The target is a bacterial cupin domain protein: MKVIDHAKQPLDTWRDGVMTRMRVSATVGARQLCIFEQYCDPGLGAPVHLHAVEEVLEIIAGTAEITVHDATVTVGADQSVLIPAGARHSFRNVGRDILHVRATLAAPIFEASYADRNEIARRYVPDEA

The starting design is an antibody Fv: VH: EVQLVQSGAEVKKPGASVKVSCKASGYNFLLYNTYWVRQAPGQGLEWIGEIIPLYGKKNFNEKFKSRATLTVDTSTSTAYLELSSLRSEDTAVYYCARLYERSYWGQGTLVTVSS VL: DIQMTQSPSSLSASVGDRVTITCKASQNNPKFFAWFQQKPGKAPKGLIRSATTLESGVPSRFSGSGSGTDFTLTISSLQPEDFATYYCQQATYTSVTFGQGTKVEIK

Computed backbone of the complex, before any changes:
Amino acid sequence: MKVIDHAKQPLDTWRDGVMTRMRVSATVGARQLCIFEQYCDPGLGAPVHLHAVEEVLEIIAGTAEITVHDATVTVGADQSVLIPAGARHSFRNVGRDILHVRATLAAPIFEASYADRNEIARRYVPDEA
Amino acid sequence: EVQLVQSGAEVKKPGASVKVSCKASGYNFLLYNTYWVRQAPGQGLEWIGEIIPLYGKKNFNEKFKSRATLTVDTSTSTAYLELSSLRSEDTAVYYCARLYERSYWGQGTLVTVSS
Amino acid sequence: DIQMTQSPSSLSASVGDRVTITCKASQNNPKFFAWFQQKPGKAPKGLIRSATTLESGVPSRFSGSGSGTDFTLTISSLQPEDFATYYCQQATYTSVTFGQGTKVEIK
Repeated sequence: MKVIDHAKQPLDTWRDGVMTRMRVSATVGARQLCIFEQYCDPGLGAPVHLHAVEEVLEIIAGTAEITVHDATVTVGADQSVLIPAGARHSFRNVGRDILHVRATLAAPIFEASYADRNEIARRYVPDEA
Repeated sequence: EVQLVQSGAEVKKPGASVKVSCKASGYNFLLYNTYWVRQAPGQGLEWIGEIIPLYGKKNFNEKFKSRATLTVDTSTSTAYLELSSLRSEDTAVYYCARLYERSYWGQGTLVTVSS
Repeated sequence: DIQMTQSPSSLSASVGDRVTITCKASQNNPKFFAWFQQKPGKAPKGLIRSATTLESGVPSRFSGSGSGTDFTLTISSLQPEDFATYYCQQATYTSVTFGQGTKVEIK
């Protein structure tokens, strides 16, 4: 059993106006999933990307516009979107306050394929022990 | 419960500055804009500007941009409006507010500018 | 900046009357729209957000409608506690503008 104190985990800037906290991942011993949260300024979010694994994107606070393939929905607090493995998706904050989302991936690290080659595609990979 | 509690009334002379505080409680202060709105006697509501504490992102009404400073102290969940080069027409009640999902307003701070 | 023009600037009405207040934006680009109520000596109180959604605890006699440049607040049956000044408010991602207000008085 491992207790993780989220208050001690850093907020990492992934993009201007987008901070991420990795709550559970391989860096704390997870082997099958990761859970991270993001705080997005108005108008910002994640560009089009996909994961090799299934994702759940839960809205904790605020309002998001989420596009999966060609379908777009608006979701708010206490709603989740189930995103199939390999499905291209994006989201953005359509409110005036911070969008707070929590994501679960069926993989122990963050790994994504982006159209924009400047995006970091793999994150929270543990150092070789 | 959500509360916004403002500092007390101020009397200032023309040319001085005033700094109004707004202490937030009952919500995650970092994630929401704190709005600053004033109301001169007998007049309507006038937006001064706003700040999102997490990033310190600010937006201003152009009328105030050169004289208004918005800051936050995240350790105390307190927002500040400083208005410089005060004139008699700056006499007003100054409100802080949070407006998303449900609106919450501070009690207002009367700033009187007189010689 | 988007300017907001409320009509009328004041009105007199009796308890039970249907009251309609309009707000026009100078441009068809407000992203967010709200209505507020203010009684003398008090801070404003939110009524409607997103043009049509009642805030929690607001009586159902209040309703909002409109889109684009034209927005309406309706009170279906005016009550004694509804005598107040009403403000519309628009916002984009970067700016906020209030209408000049509509004072609703006892006839």

Numbering is sequential along each chain. Binder residues are marked VH or VL, and unmarked residues belong to the target. All structures and affinity changes here come from computation, and none has been observed experimentally.

The site centres on the target loop from Val94 to Ile98, alongside Met19, Tyr39, Asp41 and Pro42. Initially, CDR-H1 hydrogen-bonds along this loop, CDR-H2 covers Ile98 and its neighbours, and VL rests against Val94 to Arg96. Both chains surround Arg96.

## VH E50K and I52V

Together, VH E50K and I52V are expected to leave affinity about the same, so neither is kept. VH Glu50 forms a salt bridge with Arg96, whereas lysine finds no lasting partner, and several other Arg96 contacts disappear. The shorter VH Val52 still reaches Ile98 but loses Pro42. New contacts, including a salt bridge from VH Lys57 to Asp41, may compensate.

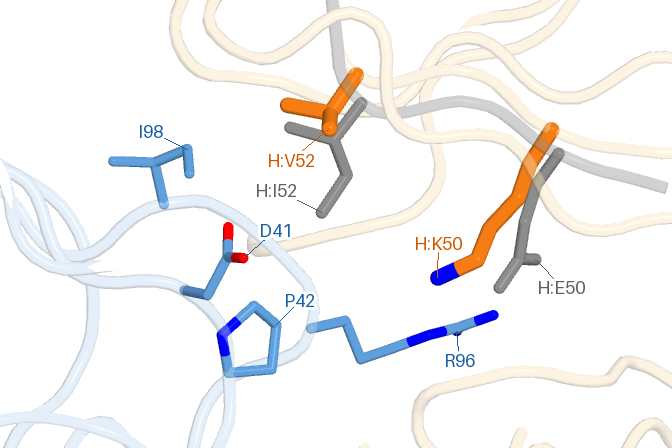
VH E50K and I52V, with old side chains gray, new ones orange, and target Asp41, Pro42, Arg96 and Ile98 blue. Here and below, any dashes link polar atoms that lie close in one sampled model; the text counts only contacts that most of the models share.

## VH E50W

VH E50W is expected to reduce affinity sharply and is dropped. The glutamate that pairs with Arg96 is gone, and the Fv cannot be placed reliably. Since the lysine variant tolerates losing that salt bridge, tryptophan's rigid bulk is the likelier problem.

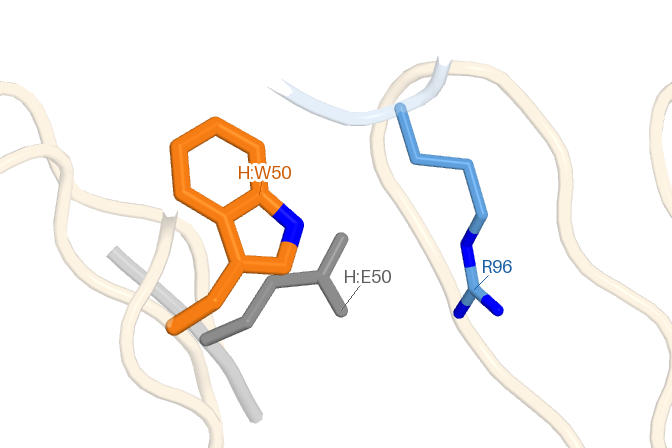
VH E50W beside target Arg96.

## VH L30Y

Reduced affinity is expected from VH L30Y, so leucine stays. Either side chain at this CDR-H1 position only grazes Ile98. Elsewhere, VH Tyr55 loses its hydrogen bond to the Met19 backbone, while packing on Val94 and Arg96 increases. These mixed changes do not clearly explain the result.

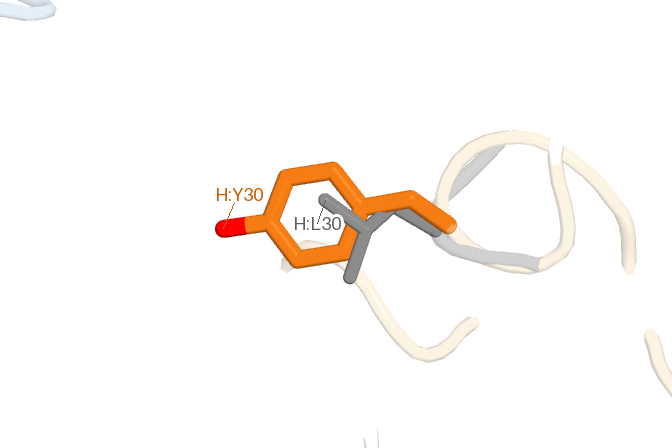
VH L30Y, with no target residue near enough to draw.

## VL F32Q and S95N

The variant combining VL F32Q and S95N is expected to reduce affinity greatly and is set aside. VL Phe32 in CDR-L1 lies against Gly95 and Arg96, while VL Ser95 in CDR-L3 just brushes Arg96. After replacement, no dependable binding arrangement emerges. Lost aromatic packing is a plausible cause, but neither change is tested alone.

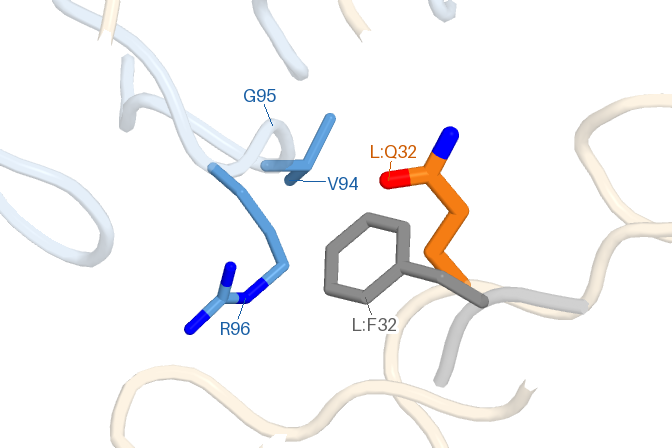
VL F32Q with target Val94, Gly95 and Arg96.

## VL T92S

VL T92S is expected to make little difference to affinity, and threonine remains. This CDR-L3 residue hydrogen-bonds to Arg96 through its own backbone, as serine also does, so the missing methyl group appears dispensable.

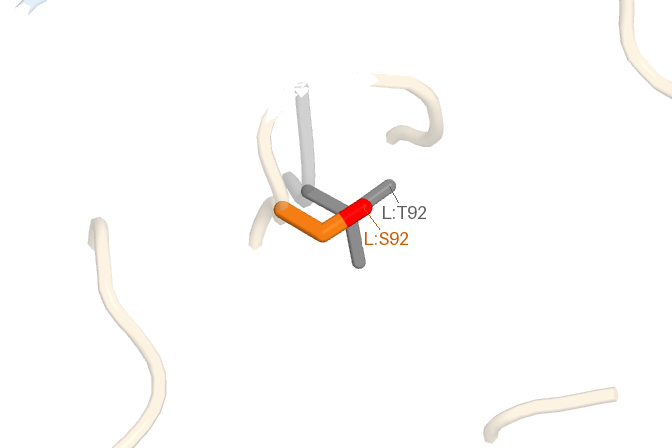
VL T92S, shown without target residues.

## VH N33D

A large reduction in affinity is expected with VH N33D, which is discarded. VH Asn33 in CDR-H1 hydrogen-bonds to the Arg96 backbone and uses its own backbone to bond with Asp97. With aspartate, the Fv's placement becomes uncertain. Losing the amide donor and adding negative charge near Asp97 could both contribute.

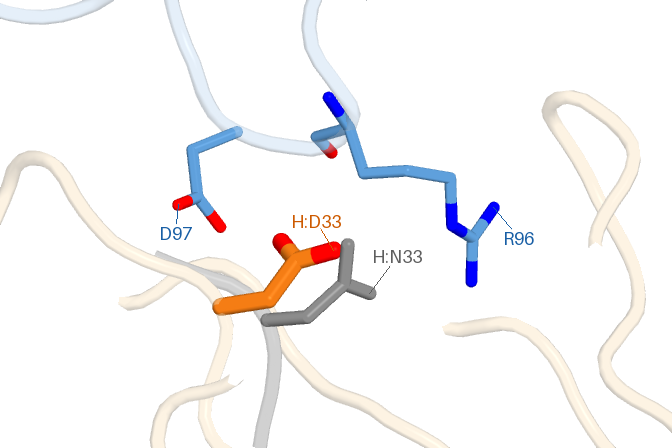
VH N33D next to target Arg96 and Asp97.

## VH L54F and VL K31R

Pairing VH L54F with VL K31R is expected to enhance affinity, and both enter the working design. VH Phe54 in CDR-H2 retains leucine's contacts with Tyr39 and Ile98 while offering a broader hydrophobic face. In CDR-L1, VL Arg31 reaches Val94, where lysine makes no persistent contact. Either replacement, or both, could supply the gain.

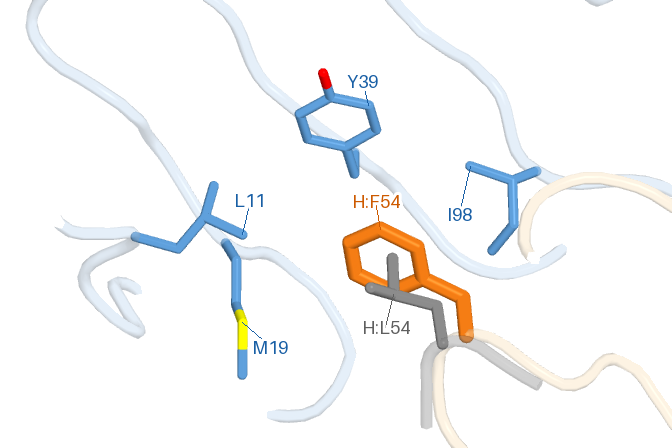
VH L54F among target Leu11, Met19, Tyr39 and Ile98.

## VH F54G and Y55P

VH F54G with Y55P is expected to reduce affinity steeply, leaving the working design as it is. Both original rings rest on Tyr39 and Ile98, and VH Tyr55 also hydrogen-bonds to the Met19 and Tyr39 backbones. The variant yields no trustworthy complex. Glycine and proline remove much of that packing surface and may also reshape CDR-H2.

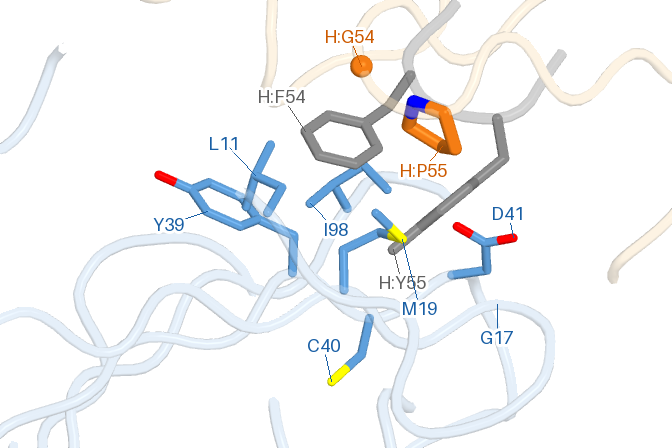
VH F54G and Y55P near target Met19, Tyr39, Asp41 and Ile98.

## VH Y32H and Y55N

With VH Y32H and Y55N, expected affinity is essentially unchanged, and the pair is not adopted. VH His32 keeps tyrosine's packing against Asp97 and adds a hydrogen bond to it. VH Asn55 exchanges tyrosine's broad contacts for a hydrogen bond to Asp41, which also gains a salt bridge with VH Lys57. The replacements could each be neutral or could cancel out.

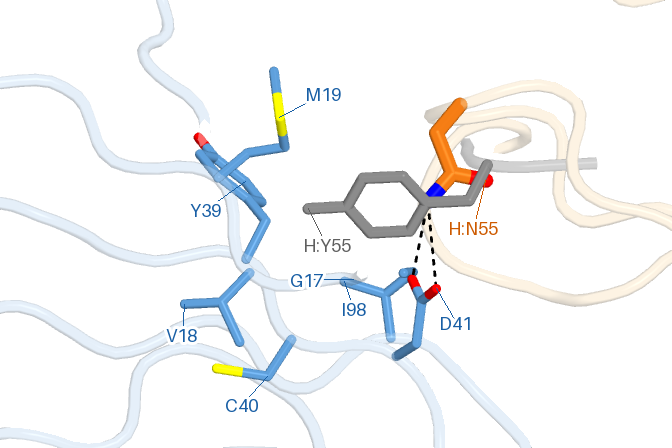
VH Y55N with target Gly17, Met19, Tyr39 and Asp41.

## VL T92P

VL T92P is expected to reduce affinity and is not retained. The backbone hydrogen bond to Arg96 survives, while VH gains some contacts and loses the packing of VH Tyr55 on Tyr39. The contacts offer no clear explanation. Because serine is tolerated here, proline's constraint on the backbone may be responsible.

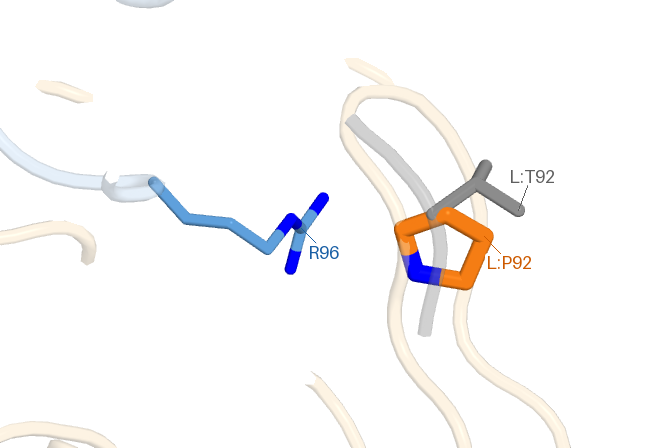
VL T92P beside target Arg96.

## VH Y55N

On its own, VH Y55N is expected to enhance affinity, and it joins the working design. Tyrosine's backbone-directed hydrogen bonds and its packing on Gly17, Met19, Tyr39, Asp41 and Ile98 give way to a hydrogen bond with Asp41. A compact amide may suit that carboxylate better, and fit more easily beside VH Phe54. The earlier neutral pair now suggests that VH Y32H offsets this benefit despite its added hydrogen bond.

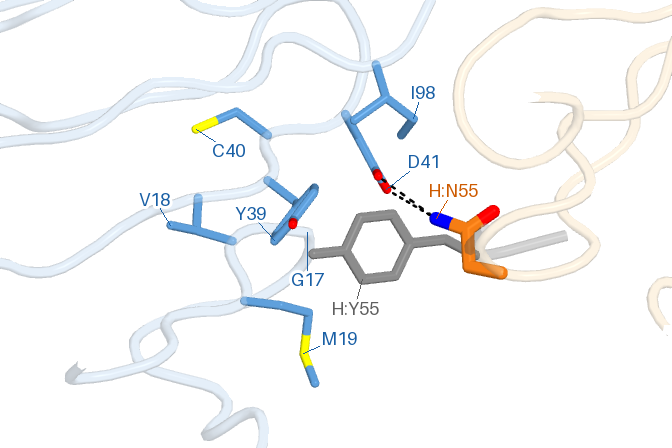
VH Y55N facing target Met19, Tyr39, Asp41 and Ile98.

## VH Y100G

Enhanced affinity is expected from VH Y100G, which is carried forward. In the working design this CDR-H3 tyrosine only skims Asp97, and glycine has no consistent target contact. Removing an underused ring might relieve crowding or let the loop relax, but the contacts do not establish a cause.

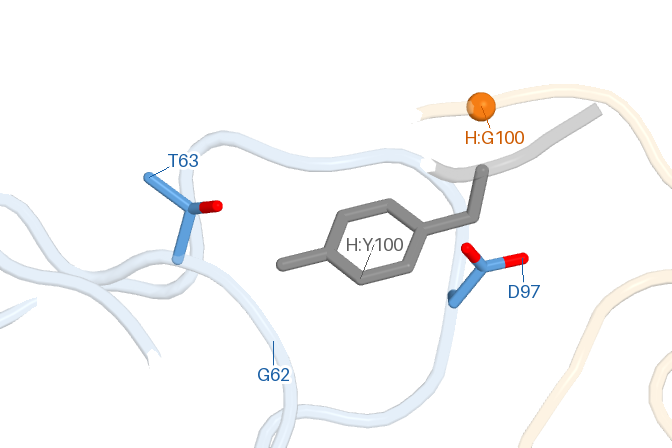
VH Y100G with target Gly62, Thr63 and Asp97.

## VH Y32F and N33D

Combining VH Y32F and N33D is expected to reduce affinity greatly, so neither stays. VH Phe32 still lies against Asp97. VH Asp33 keeps its backbone bond to Asp97 but loses asparagine's bond to the Arg96 backbone. Given its earlier result alone, aspartate is the probable cause, although a cost from phenylalanine cannot be excluded.

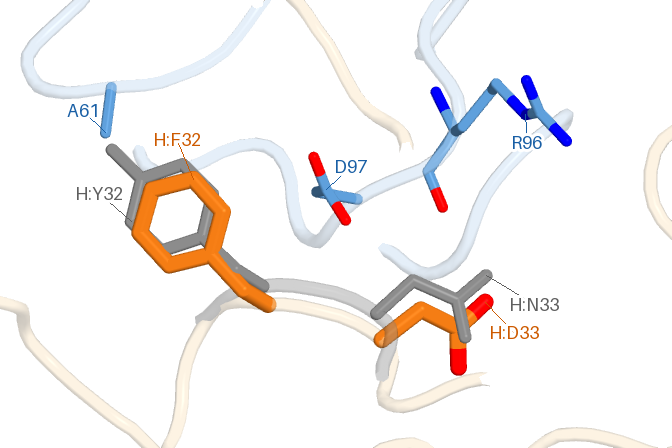
VH Y32F and N33D near target Ala61, Arg96 and Asp97.

## VH I52E

For VH I52E, the expectation is sharply reduced affinity, and isoleucine is retained. Hydrophobic contact with Pro42 and Ile98 is replaced by a negative charge close to Asp41. The Fv shifts, losing the backbone bond between VH Leu31 and Ile98, along with packing of VH Phe54 on Met19 and VL Tyr93 on Val94. Repulsion and lost nonpolar contact probably drive this movement.

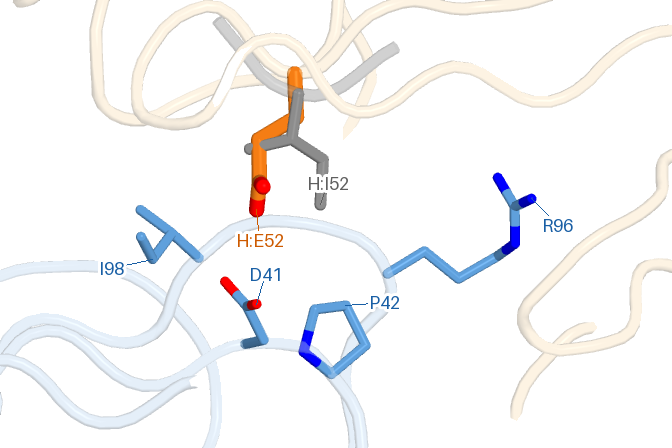
VH I52E among target Asp41, Pro42, Arg96 and Ile98.

## The resulting design

The best design carries VH L54F, Y55N and Y100G together with VL K31R: VH: EVQLVQSGAEVKKPGASVKVSCKASGYNFLLYNTYWVRQAPGQGLEWIGEIIPFNGKKNFNEKFKSRATLTVDTSTSTAYLELSSLRSEDTAVYYCARLGERSYWGQGTLVTVSS VL: DIQMTQSPSSLSASVGDRVTITCKASQNNPRFFAWFQQKPGKAPKGLIRSATTLESGVPSRFSGSGSGTDFTLTISSLQPEDFATYYCQQATYTSVTFGQGTKVEIK

These replacements are expected to enhance affinity greatly over the start, and the interface is modelled with confidence.

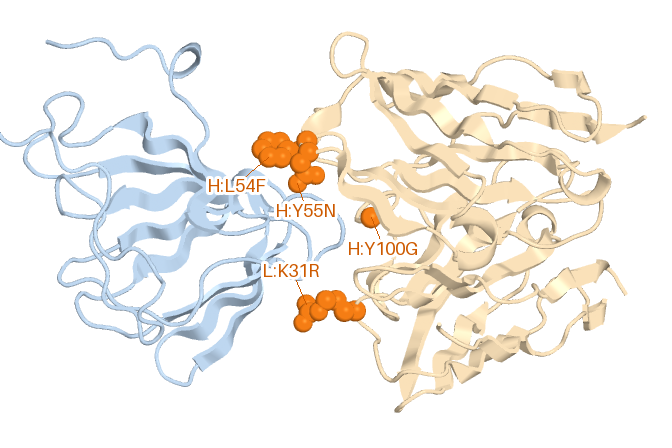
The final complex, with the target pale blue, the binder pale orange and side chains that differ from the start as orange spheres.

## What the target favours

Along the loop from Val94 to Ile98, the predictions favour preserving backbone hydrogen bonds, with VH Leu31 against Ile98 and a neutral amide at VH position 33. Arg96 is held by VH Tyr35, VH Glu50 and the backbone of VL Thr92, although the salt bridge appears replaceable. The aromatic VL Phe32 and VL Tyr93 cover the Val94 end.

In CDR-H2, they favour a branched hydrophobic residue at VH position 52 and a small polar partner for Asp41 at VH position 55, supported by VH Lys57. VH Phe54 covers Leu11, Met19, Tyr39 and Ile98, though its predicted benefit cannot be separated from that of VL Arg31, which touches Val94 but sits near the like-charged Arg92. Glycine is preferred to tyrosine at VH position 100.

The predictions argue against acidic residues at VH positions 33 and 52, near the target's aspartates, and against large rings at VH positions 30 and 50. They also disfavour proline at VL position 92, the glycine–proline pair at VH positions 54 and 55, and VL F32Q combined with S95N.